# Nanobody substitutions at a strand and helix of Cas2

Target, CRISPR-associated endoribonuclease Cas2: MAYLVDYDIADPKRLRKVAWACEDFGLRKQYSVFFCRLSATDLVRLRSRLYDIVDLDRDQVLFRATLQAVRGPDQGNRAADRAA

Starting binder, a nanobody (VHH): DVQLVESGGGLVQPGGSLRLSCAASGRTFSDNTMGWFRQAPGKEREFVVAIIGGIGQDDAVSLEGRFTISRDNAKNTVYLQINSLRPEDTAVYYCASSPRRNFALIGREAGYTYWGQGTLVTVSS

The two are predicted to dock like this:
Amino acid sequence: MAYLVDYDIADPKRLRKVAWACEDFGLRKQYSVFFCRLSATDLVRLRSRLYDIVDLDRDQVLFRATLQAVRGPDQGNRAADRAA
Amino acid sequence: DVQLVESGGGLVQPGGSLRLSCAASGRTFSDNTMGWFRQAPGKEREFVVAIIGGIGQDDAVSLEGRFTISRDNAKNTVYLQINSLRPEDTAVYYCASSPRRNFALIGREAGYTYWGQGTLVTVSS
């Protein structure tokens, strides 16, 4: 399933770690937003990695399922690279 | 035991925004599952969004990302931000809680042990 992963991380070091974790699963869309195409297994893996990074009292992350076509052909060179 | 009290419902115009609150009292909140469901008149109750620990998950693609969950553990409160409100969003909104991290049951009523009384949201011009 395709997700937008949107986060608000209070600490710069944790923010970098969250971004690095998301880079393994998808493509940055905005400063704190990634587009990730996740199997059920990948969703569990990414959630687990983020859970180990975030501060439950200061940080927030939202996985938002989408029908957005941008996971495919409308993402310019990035979409072409993924398809190739 | 956990008691959940929703608030913040009311009448809003289409295109508006509303923030619902779910105040929890009782034992466990930082690692539990908190979810929002809604029931429109004459319809079955449906899943909206949930948060497990500090990580929210919205698998309801038909809601188009207009619903955002957050939590404040210091206040034992979970919030539902609803943006770009439509007449179809008119419903009673329920907060629900499970003492466990229920990844497999996050979008199902059976995954939740405690339920609030609901708060009515009416979207009308």
């Amino acid at each position: 399933m395709a997700y937008l992963v949107d986060y608000d991380i209070a600490d710069p070091k944790r923010l970098r770690k969250v971004a690095w974790a998301c880079e393994d699963f998808g493509l940055r869309k905005q400063y704190s937003v990634f587009f990730c195409r996740l199997s059920a297994t990948d969703l569990v893996r990414l959630r687990s990695r983020l859970y180990d990074i975030v501060d439950l009292d200061r940080d927030q992350v939202l996985f938002r399922a989408t029908l957005q076509a941008v996971r495919g052909p409308d993402q310019g060179n990035r979409a072409a690279d993924r398809a190739a | 035991d956990v008691q959940l009290v929703e608030s913040g419902g009311g009448l809003v115009q289409p295109g508006g925004s509303l923030r619902l609150s779910c105040a929890a009292s009782g034992r466990t909140f930082s690692d539990n599952t908190m979810g929002w469901f809604r029931q429109a008149p004459g319809k079955e109750r449906e899943f909206v969004v949930a948060i497990i620990g500090g990580i929210g998950q919205d698998d309801a693609v038909s809601l188009e990302g207009r619903f955002t969950i957050s939590r404040d553990n210091a206040k034992n409160t979970v919030y539902l931000q609803i943006n770009s409100l439509r007449p179809e969003d008119t419903a009673v909104y329920y907060c629900a809680s499970s003492p466990r991290r229920n990844f497999a049951l996050i979008g199902r009523e059976a995954g939740y042990t405690y339920w609030g009384q609901g708060t009515l949201v009416t979207v009308s011009s």

## The site

The site comprises a target strand, Gln60 to Ala65, a helix bearing Arg47 and Tyr51, and nearby loops. The binder's CDR2 pairs with the strand through backbone hydrogen bonds from Gly54, Gly56 and Asp58, while its Ile55 nestles between strand and helix. In CDR3, Arg101 and Phe103 reach the helix.

Numbering is sequential along each chain, not by an antibody scheme. Each step alters the binder and is compared with the running best, initially the starting design. All structures and binding effects here are a model's predictions, not measurements.

## The CDR2 strand and its surroundings

Step 1 is D58G, and engagement with the target likely fades. Asp58 pairs its backbone with the target's Phe63 and Ala65 and rests against Arg64. With glycine, no reliable complex emerges, perhaps because side-chain contact is lost and the strand loosens.

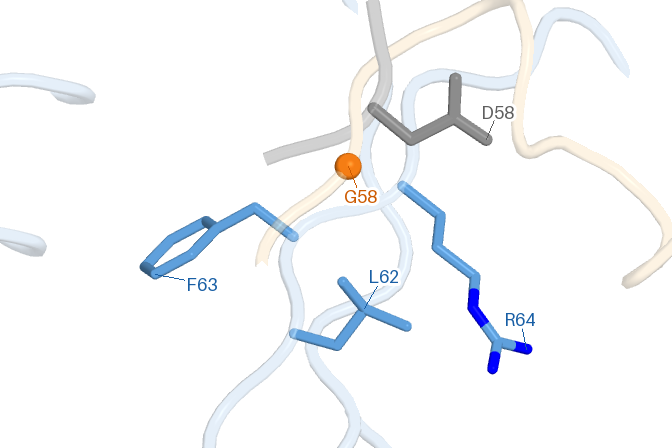
D58G near the target's Leu62, Phe63 and Arg64, with the old side chain gray, the new orange and target residues blue. In every panel, a dashed line is a polar contact in that particular model; the discussion ignores those that don't recur across predictions.

In step 2, the G56P variant is predicted to lose affinity. Gly56 forms backbone hydrogen bonds with the target's Val61 and Phe63. Proline lacks the amide hydrogen used in strand pairing, which may explain why the binder finds no settled position.

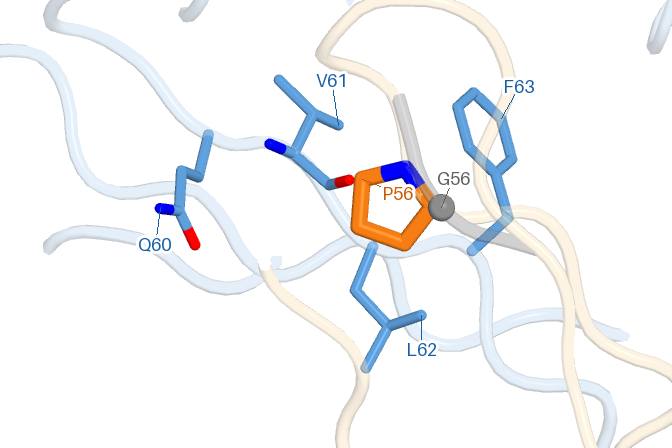
G56P overlaid on the earlier pose, beside the target's Gln60 to Phe63.

If the binder takes on D58P, in step 3, engagement will likely be impaired. The pose is again uncertain. Like glycine, proline removes the acidic side chain beside the target's Arg64, and it probably disrupts backbone pairing too.

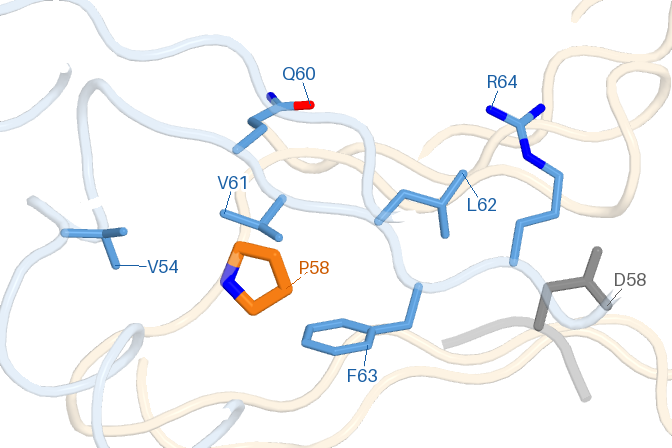
D58P overlaid on the earlier pose, with the target's Leu62, Phe63 and Arg64.

Step 4, D31I in CDR1, reduces predicted affinity. Asp31 only grazes the target's Tyr51 and Leu56, so its contacts do not explain why the variant cannot be placed reliably.

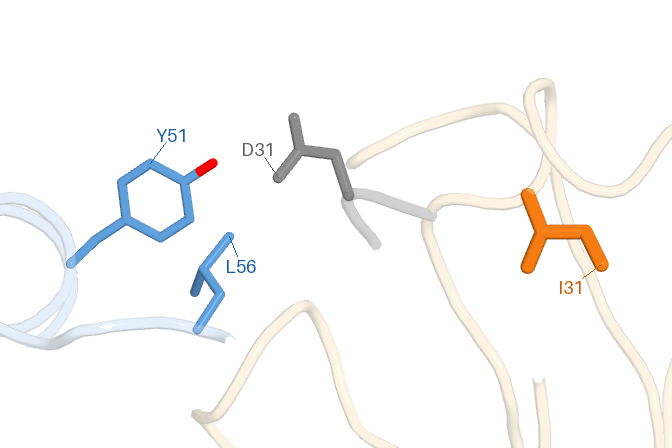
D31I overlaid on the earlier pose, near the target's Tyr51 and Leu56.

With I52T in step 5, engagement likely weakens. Ile52 merely brushes the target's Arg47, yet threonine leaves the complex ill defined. The larger hydrophobic side chain may help support CDR2.

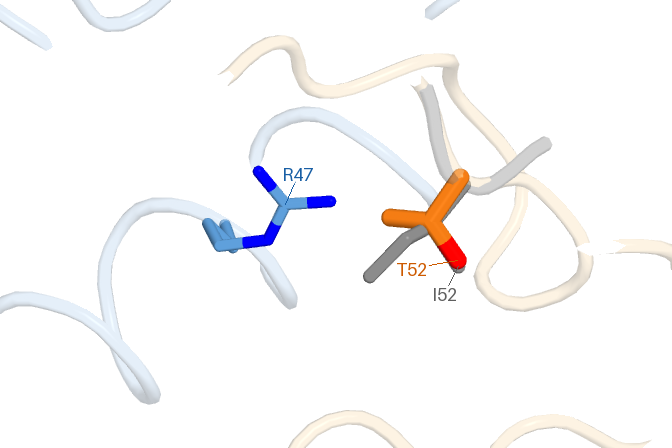
I52T overlaid on the earlier pose, near the target's Arg47.

Step 6's G54L variant is expected to lose affinity. Gly54 bonds to the backbone of the target's Val61, and leucine yields no convincing arrangement. The loop may need glycine's small size or unusual backbone angles.

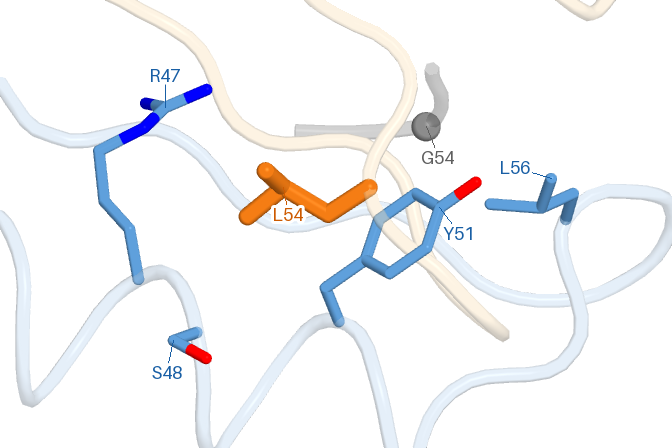
G54L overlaid on the earlier pose, near the target's Arg47, Tyr51 and Leu56.

If the binder takes Q57Y, in step 7, engagement will likely suffer. Gln57 hydrogen-bonds to the target's Arg47. Tyrosine gives no dependable pose, possibly because it cannot reproduce that bond in the space available.

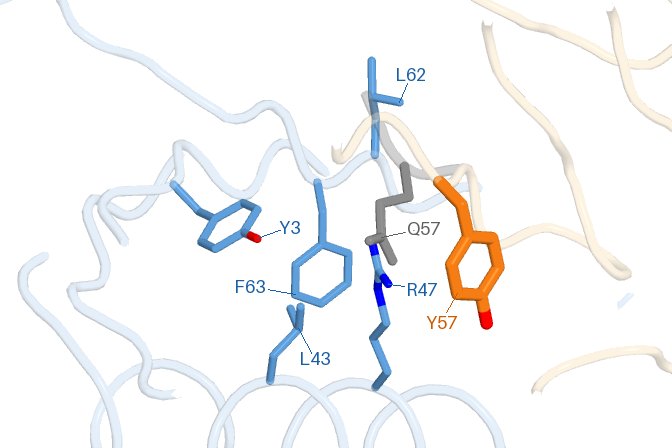
Q57Y among the target's Tyr3, Leu43, Arg47 and Phe63.

## The helix face

Step 8, F103W, enhances predicted affinity. Phe103 lies against the target's Arg47, while tryptophan reaches both Arg47 and Tyr51, its broader ring presumably covering more of the helix. The binder's Gln57 also gains contact with the target's Phe63, and its Asp58 gains a hydrogen bond to the target's Ala65 backbone. F103W joins the running best.

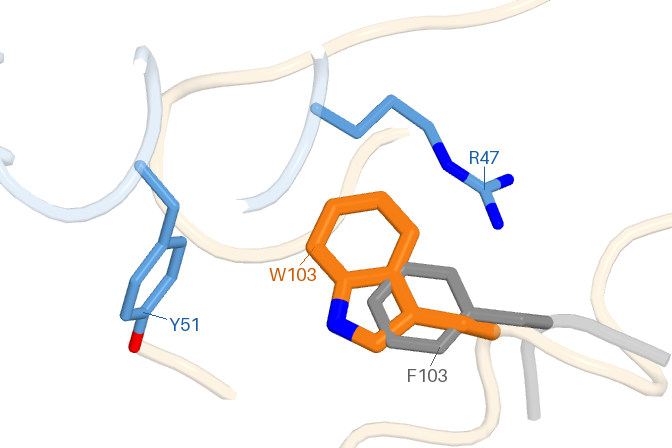
F103W beside the target's Arg47 and Tyr51.

With Q57I in step 9, engagement likely fades sharply. Gln57 bonds to the target's Arg47 and touches Phe63. Isoleucine cannot make that side-chain bond, and no trustworthy complex forms.

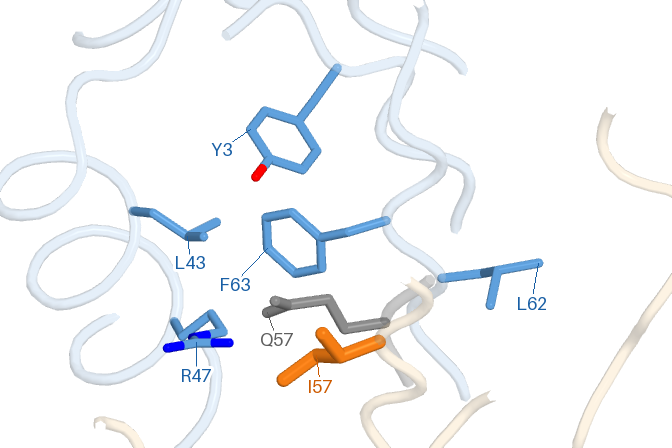
Q57I near the target's Leu43, Arg47 and Phe63.

In step 10, the R101Q variant gains predicted affinity. Arg101 both hydrogen-bonds to and leans on the target's Tyr51, whereas glutamine keeps just the bond. The contacts do not explain the gain, though removing a positive charge near an arginine-bearing helix might help. R101Q is carried forward.

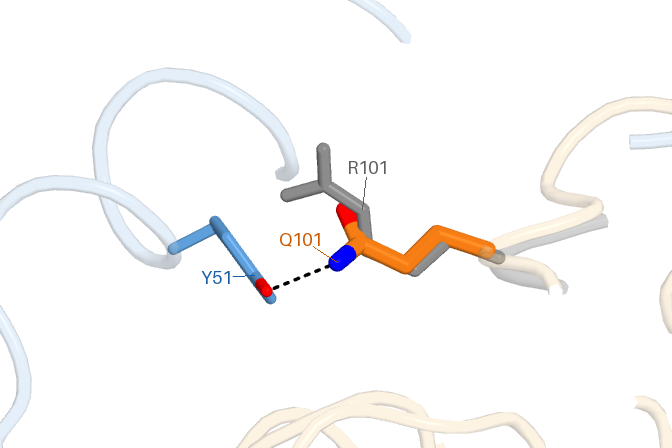
R101Q beside the target's Tyr51.

If the updated binder takes Q57I, in step 11, engagement will likely be severely impaired. Glutamine's contacts with the target's Arg47 and Phe63 again give way to an uncertain pose, so the change at 101 does not compensate.

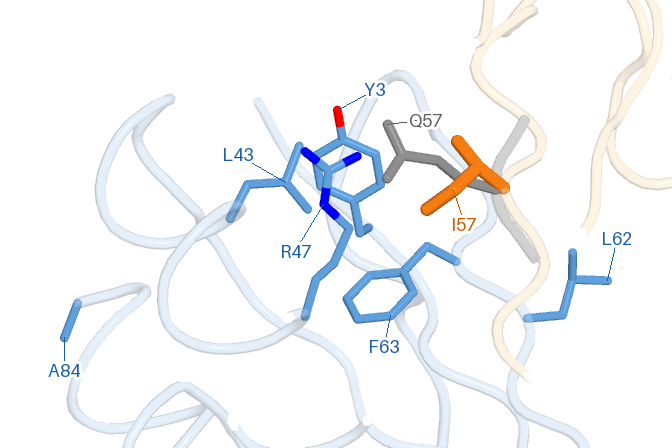
Q57I with the target's Tyr3, Arg47 and Phe63.

## The strand edge and the CDR3 loop

Step 12 combines G56R and L105Y, greatly reducing predicted affinity. Gly56 pairs with the target strand, while Leu105 has no lasting target contact. The variant has no reliable placement. Arginine may suit the surface near the target's Leu62 poorly, but either substitution could be responsible.

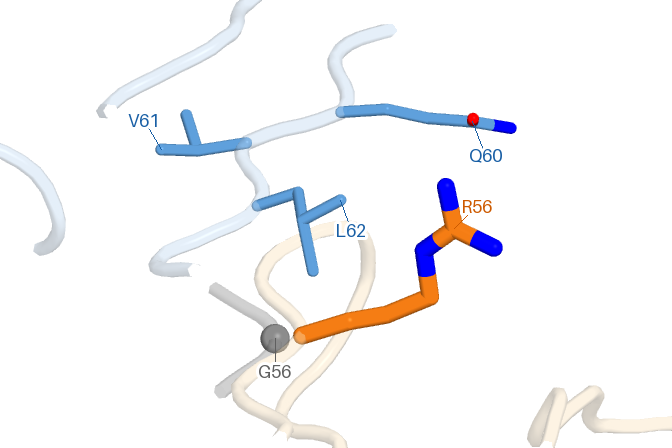
G56R beside the target's Gln60, Val61 and Leu62.

With A104F and R108L in step 13, engagement likely drops steeply. Neither original residue consistently touches the target, so contacts do not explain the unresolved pose. Together, the substitutions may reshape CDR3.

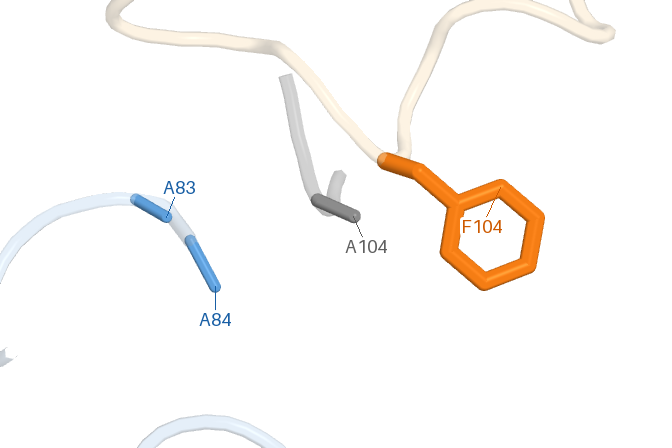
A104F overlaid on the earlier pose, near the target's Ala83 and Ala84.

Step 14's variant, G54I with W103Q, is predicted to lose much of its affinity. Gly54 bonds to the target's Val61 and Trp103 covers Arg47, but the new pair gives no credible complex. Crowding at 54 would echo step 6, although losing the aromatic ring could matter as much.

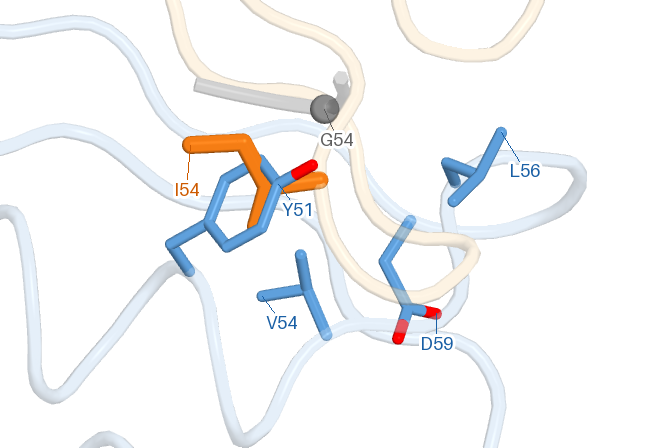
G54I overlaid on the earlier pose, near the target's Tyr51, Val54 and Leu56.

If the binder takes G56L and Q57I together, in step 15, engagement will likely be greatly enhanced. Leucine keeps glycine's backbone bonds to the target's Val61 and Phe63 and adds side-chain contact with Gln60 and Leu62. Isoleucine rests against the target's Arg47, giving up glutamine's hydrogen bond and its contact with Phe63.

Elsewhere, the binder's Asp59 forms a salt bridge with the target's Arg47, its Ile52 meets the target's Tyr51, and its Trp103 reaches the target's Val44. Hydrogen bonds from the binder's Phe67 and Thr68 to the target's Arg64 disappear, as does one from the binder's Asp58 to the target's Ala65.

Comparison with step 11 shows that Leu56 turns an unfavorable Ile57 variant into a favorable one, perhaps by firming up the strand while Asp59 supplies Arg47 with a polar partner. G56L is not tested alone, so isoleucine's own contribution is unknown. Both enter the running best.

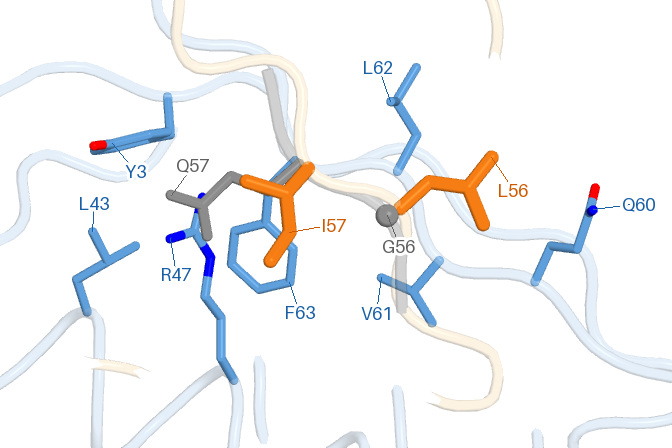
G56L and Q57I with the target's Arg47 and Gln60 to Phe63.

## Around the target's Tyr51 and Val44

Step 16 pairs I52F with Q101R and strongly reduces predicted affinity. Phe52 keeps isoleucine's contact with the target's Tyr51 and adds the target's Leu56. Arginine, like the glutamine in the running best, bonds to and lies against Tyr51.

The binder's Gly54 and Ile55 also gain the target's Leu56, and its Asp59 bonds to the target's Tyr3. However, Ile55 leaves the target's Leu50, and the binder's Asn73 loses its bond to the target's Asp57. The ring may displace CDR2, but the reversal of step 10 could also contribute.

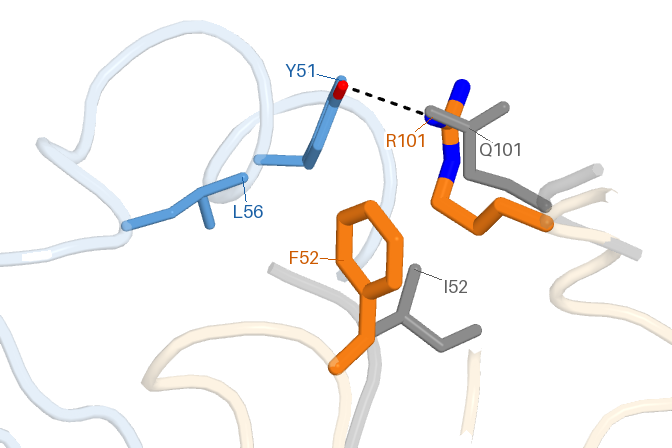
I52F and Q101R near the target's Tyr51 and Leu56.

With A104S in step 17, engagement likely remains steady. Both small side chains only skim the target's Val44, so the hydroxyl seems to matter little. The running best keeps alanine.

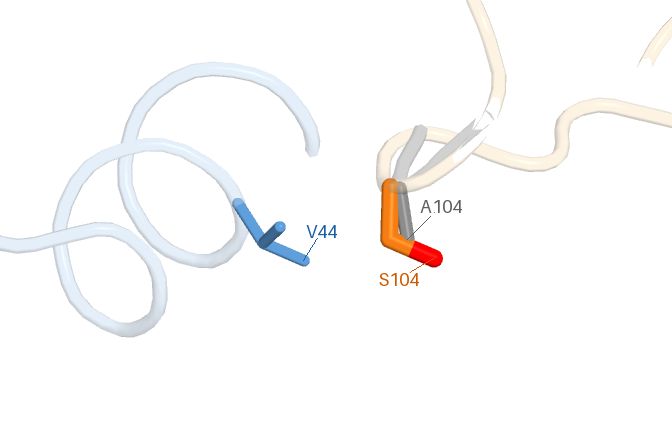
A104S near the target's Val44.

In step 18, the D31T variant roughly keeps its predicted affinity. Threonine, like aspartate, makes only glancing contact with the target's Tyr51 and Leu56. A polar residue may suit this spot, though the isoleucine of step 4 sits in a different background. Asp31 stays.

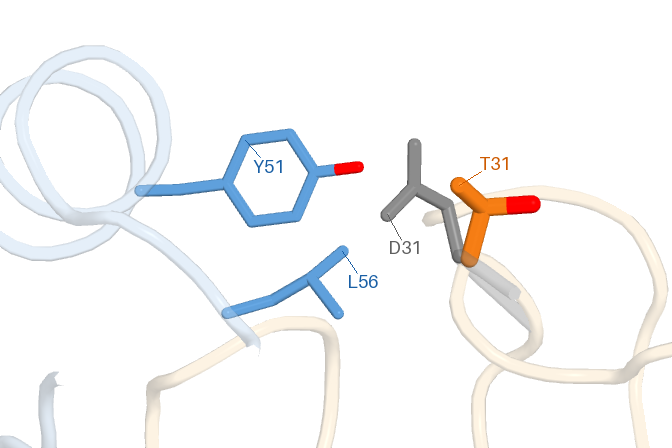
D31T near the target's Tyr51 and Leu56.

If the binder takes I52V and W103K, in step 19, engagement will likely be badly impaired. Ile52 touches the target's Tyr51, and Trp103 spans Val44, Arg47, Ser48 and Tyr51. The variant has no well-defined pose. Lysine removes the ring and puts positive charge beside Arg47, but the shorter valine may share the blame.

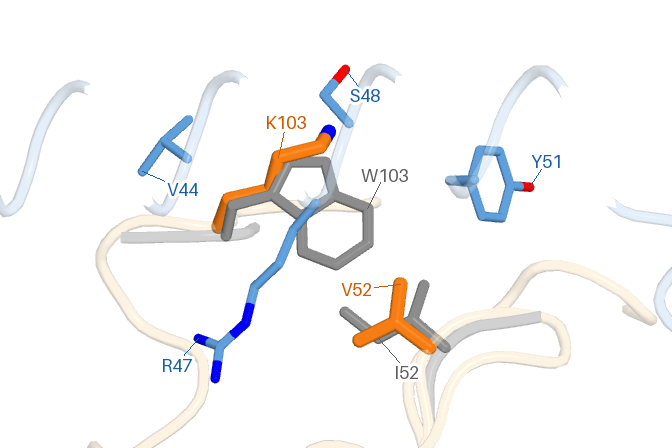
W103K and I52V overlaid on the earlier pose, with the target's Val44, Arg47, Ser48 and Tyr51.

## The whole interface

The overall best is the step 15 design, carrying G56L, Q57I, R101Q and F103W. Its modelled interface is confident, and it is predicted to bind far better than the start.

Final binder: DVQLVESGGGLVQPGGSLRLSCAASGRTFSDNTMGWFRQAPGKEREFVVAIIGGILIDDAVSLEGRFTISRDNAKNTVYLQINSLRPEDTAVYYCASSPRQNWALIGREAGYTYWGQGTLVTVSS

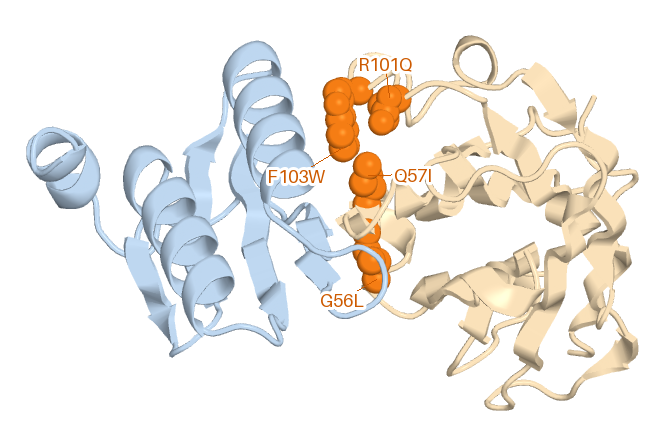
The final complex, with the target pale blue, the binder pale orange and side chains that differ from the start as orange spheres.

The predictions favor a CDR2 whose backbone pairs with the target strand at binder positions 54, 56 and 58. They favor glycine at 54, leucine at 56 together with isoleucine at 57, and aspartate at 58. In the final model, the binder's Asp58 and Asp59 form salt bridges with the target's Arg64 and Arg47, respectively, and its Ile55 fits among the target's Leu50, Tyr51, Val61 and Phe63. From the framework, Val61 meets the target's Ala65 to Leu67, and Asn73 bonds to the target's Asp57.

Against the helix, the predictions favor the binder's broad aromatic Trp103, neutral hydrogen-bonding Gln101 and hydrophobic Ile52. Positions 31 and 104 tolerate the small polar replacements tried, without benefit. The predictions disfavor proline in the paired strand, glycine at 58, bulk at 54, threonine at 52, and replacing Gln57 with tyrosine or isoleucine while 56 remains glycine. Removing the ring at 103 also looks unfavorable, though that evidence comes only from paired substitutions.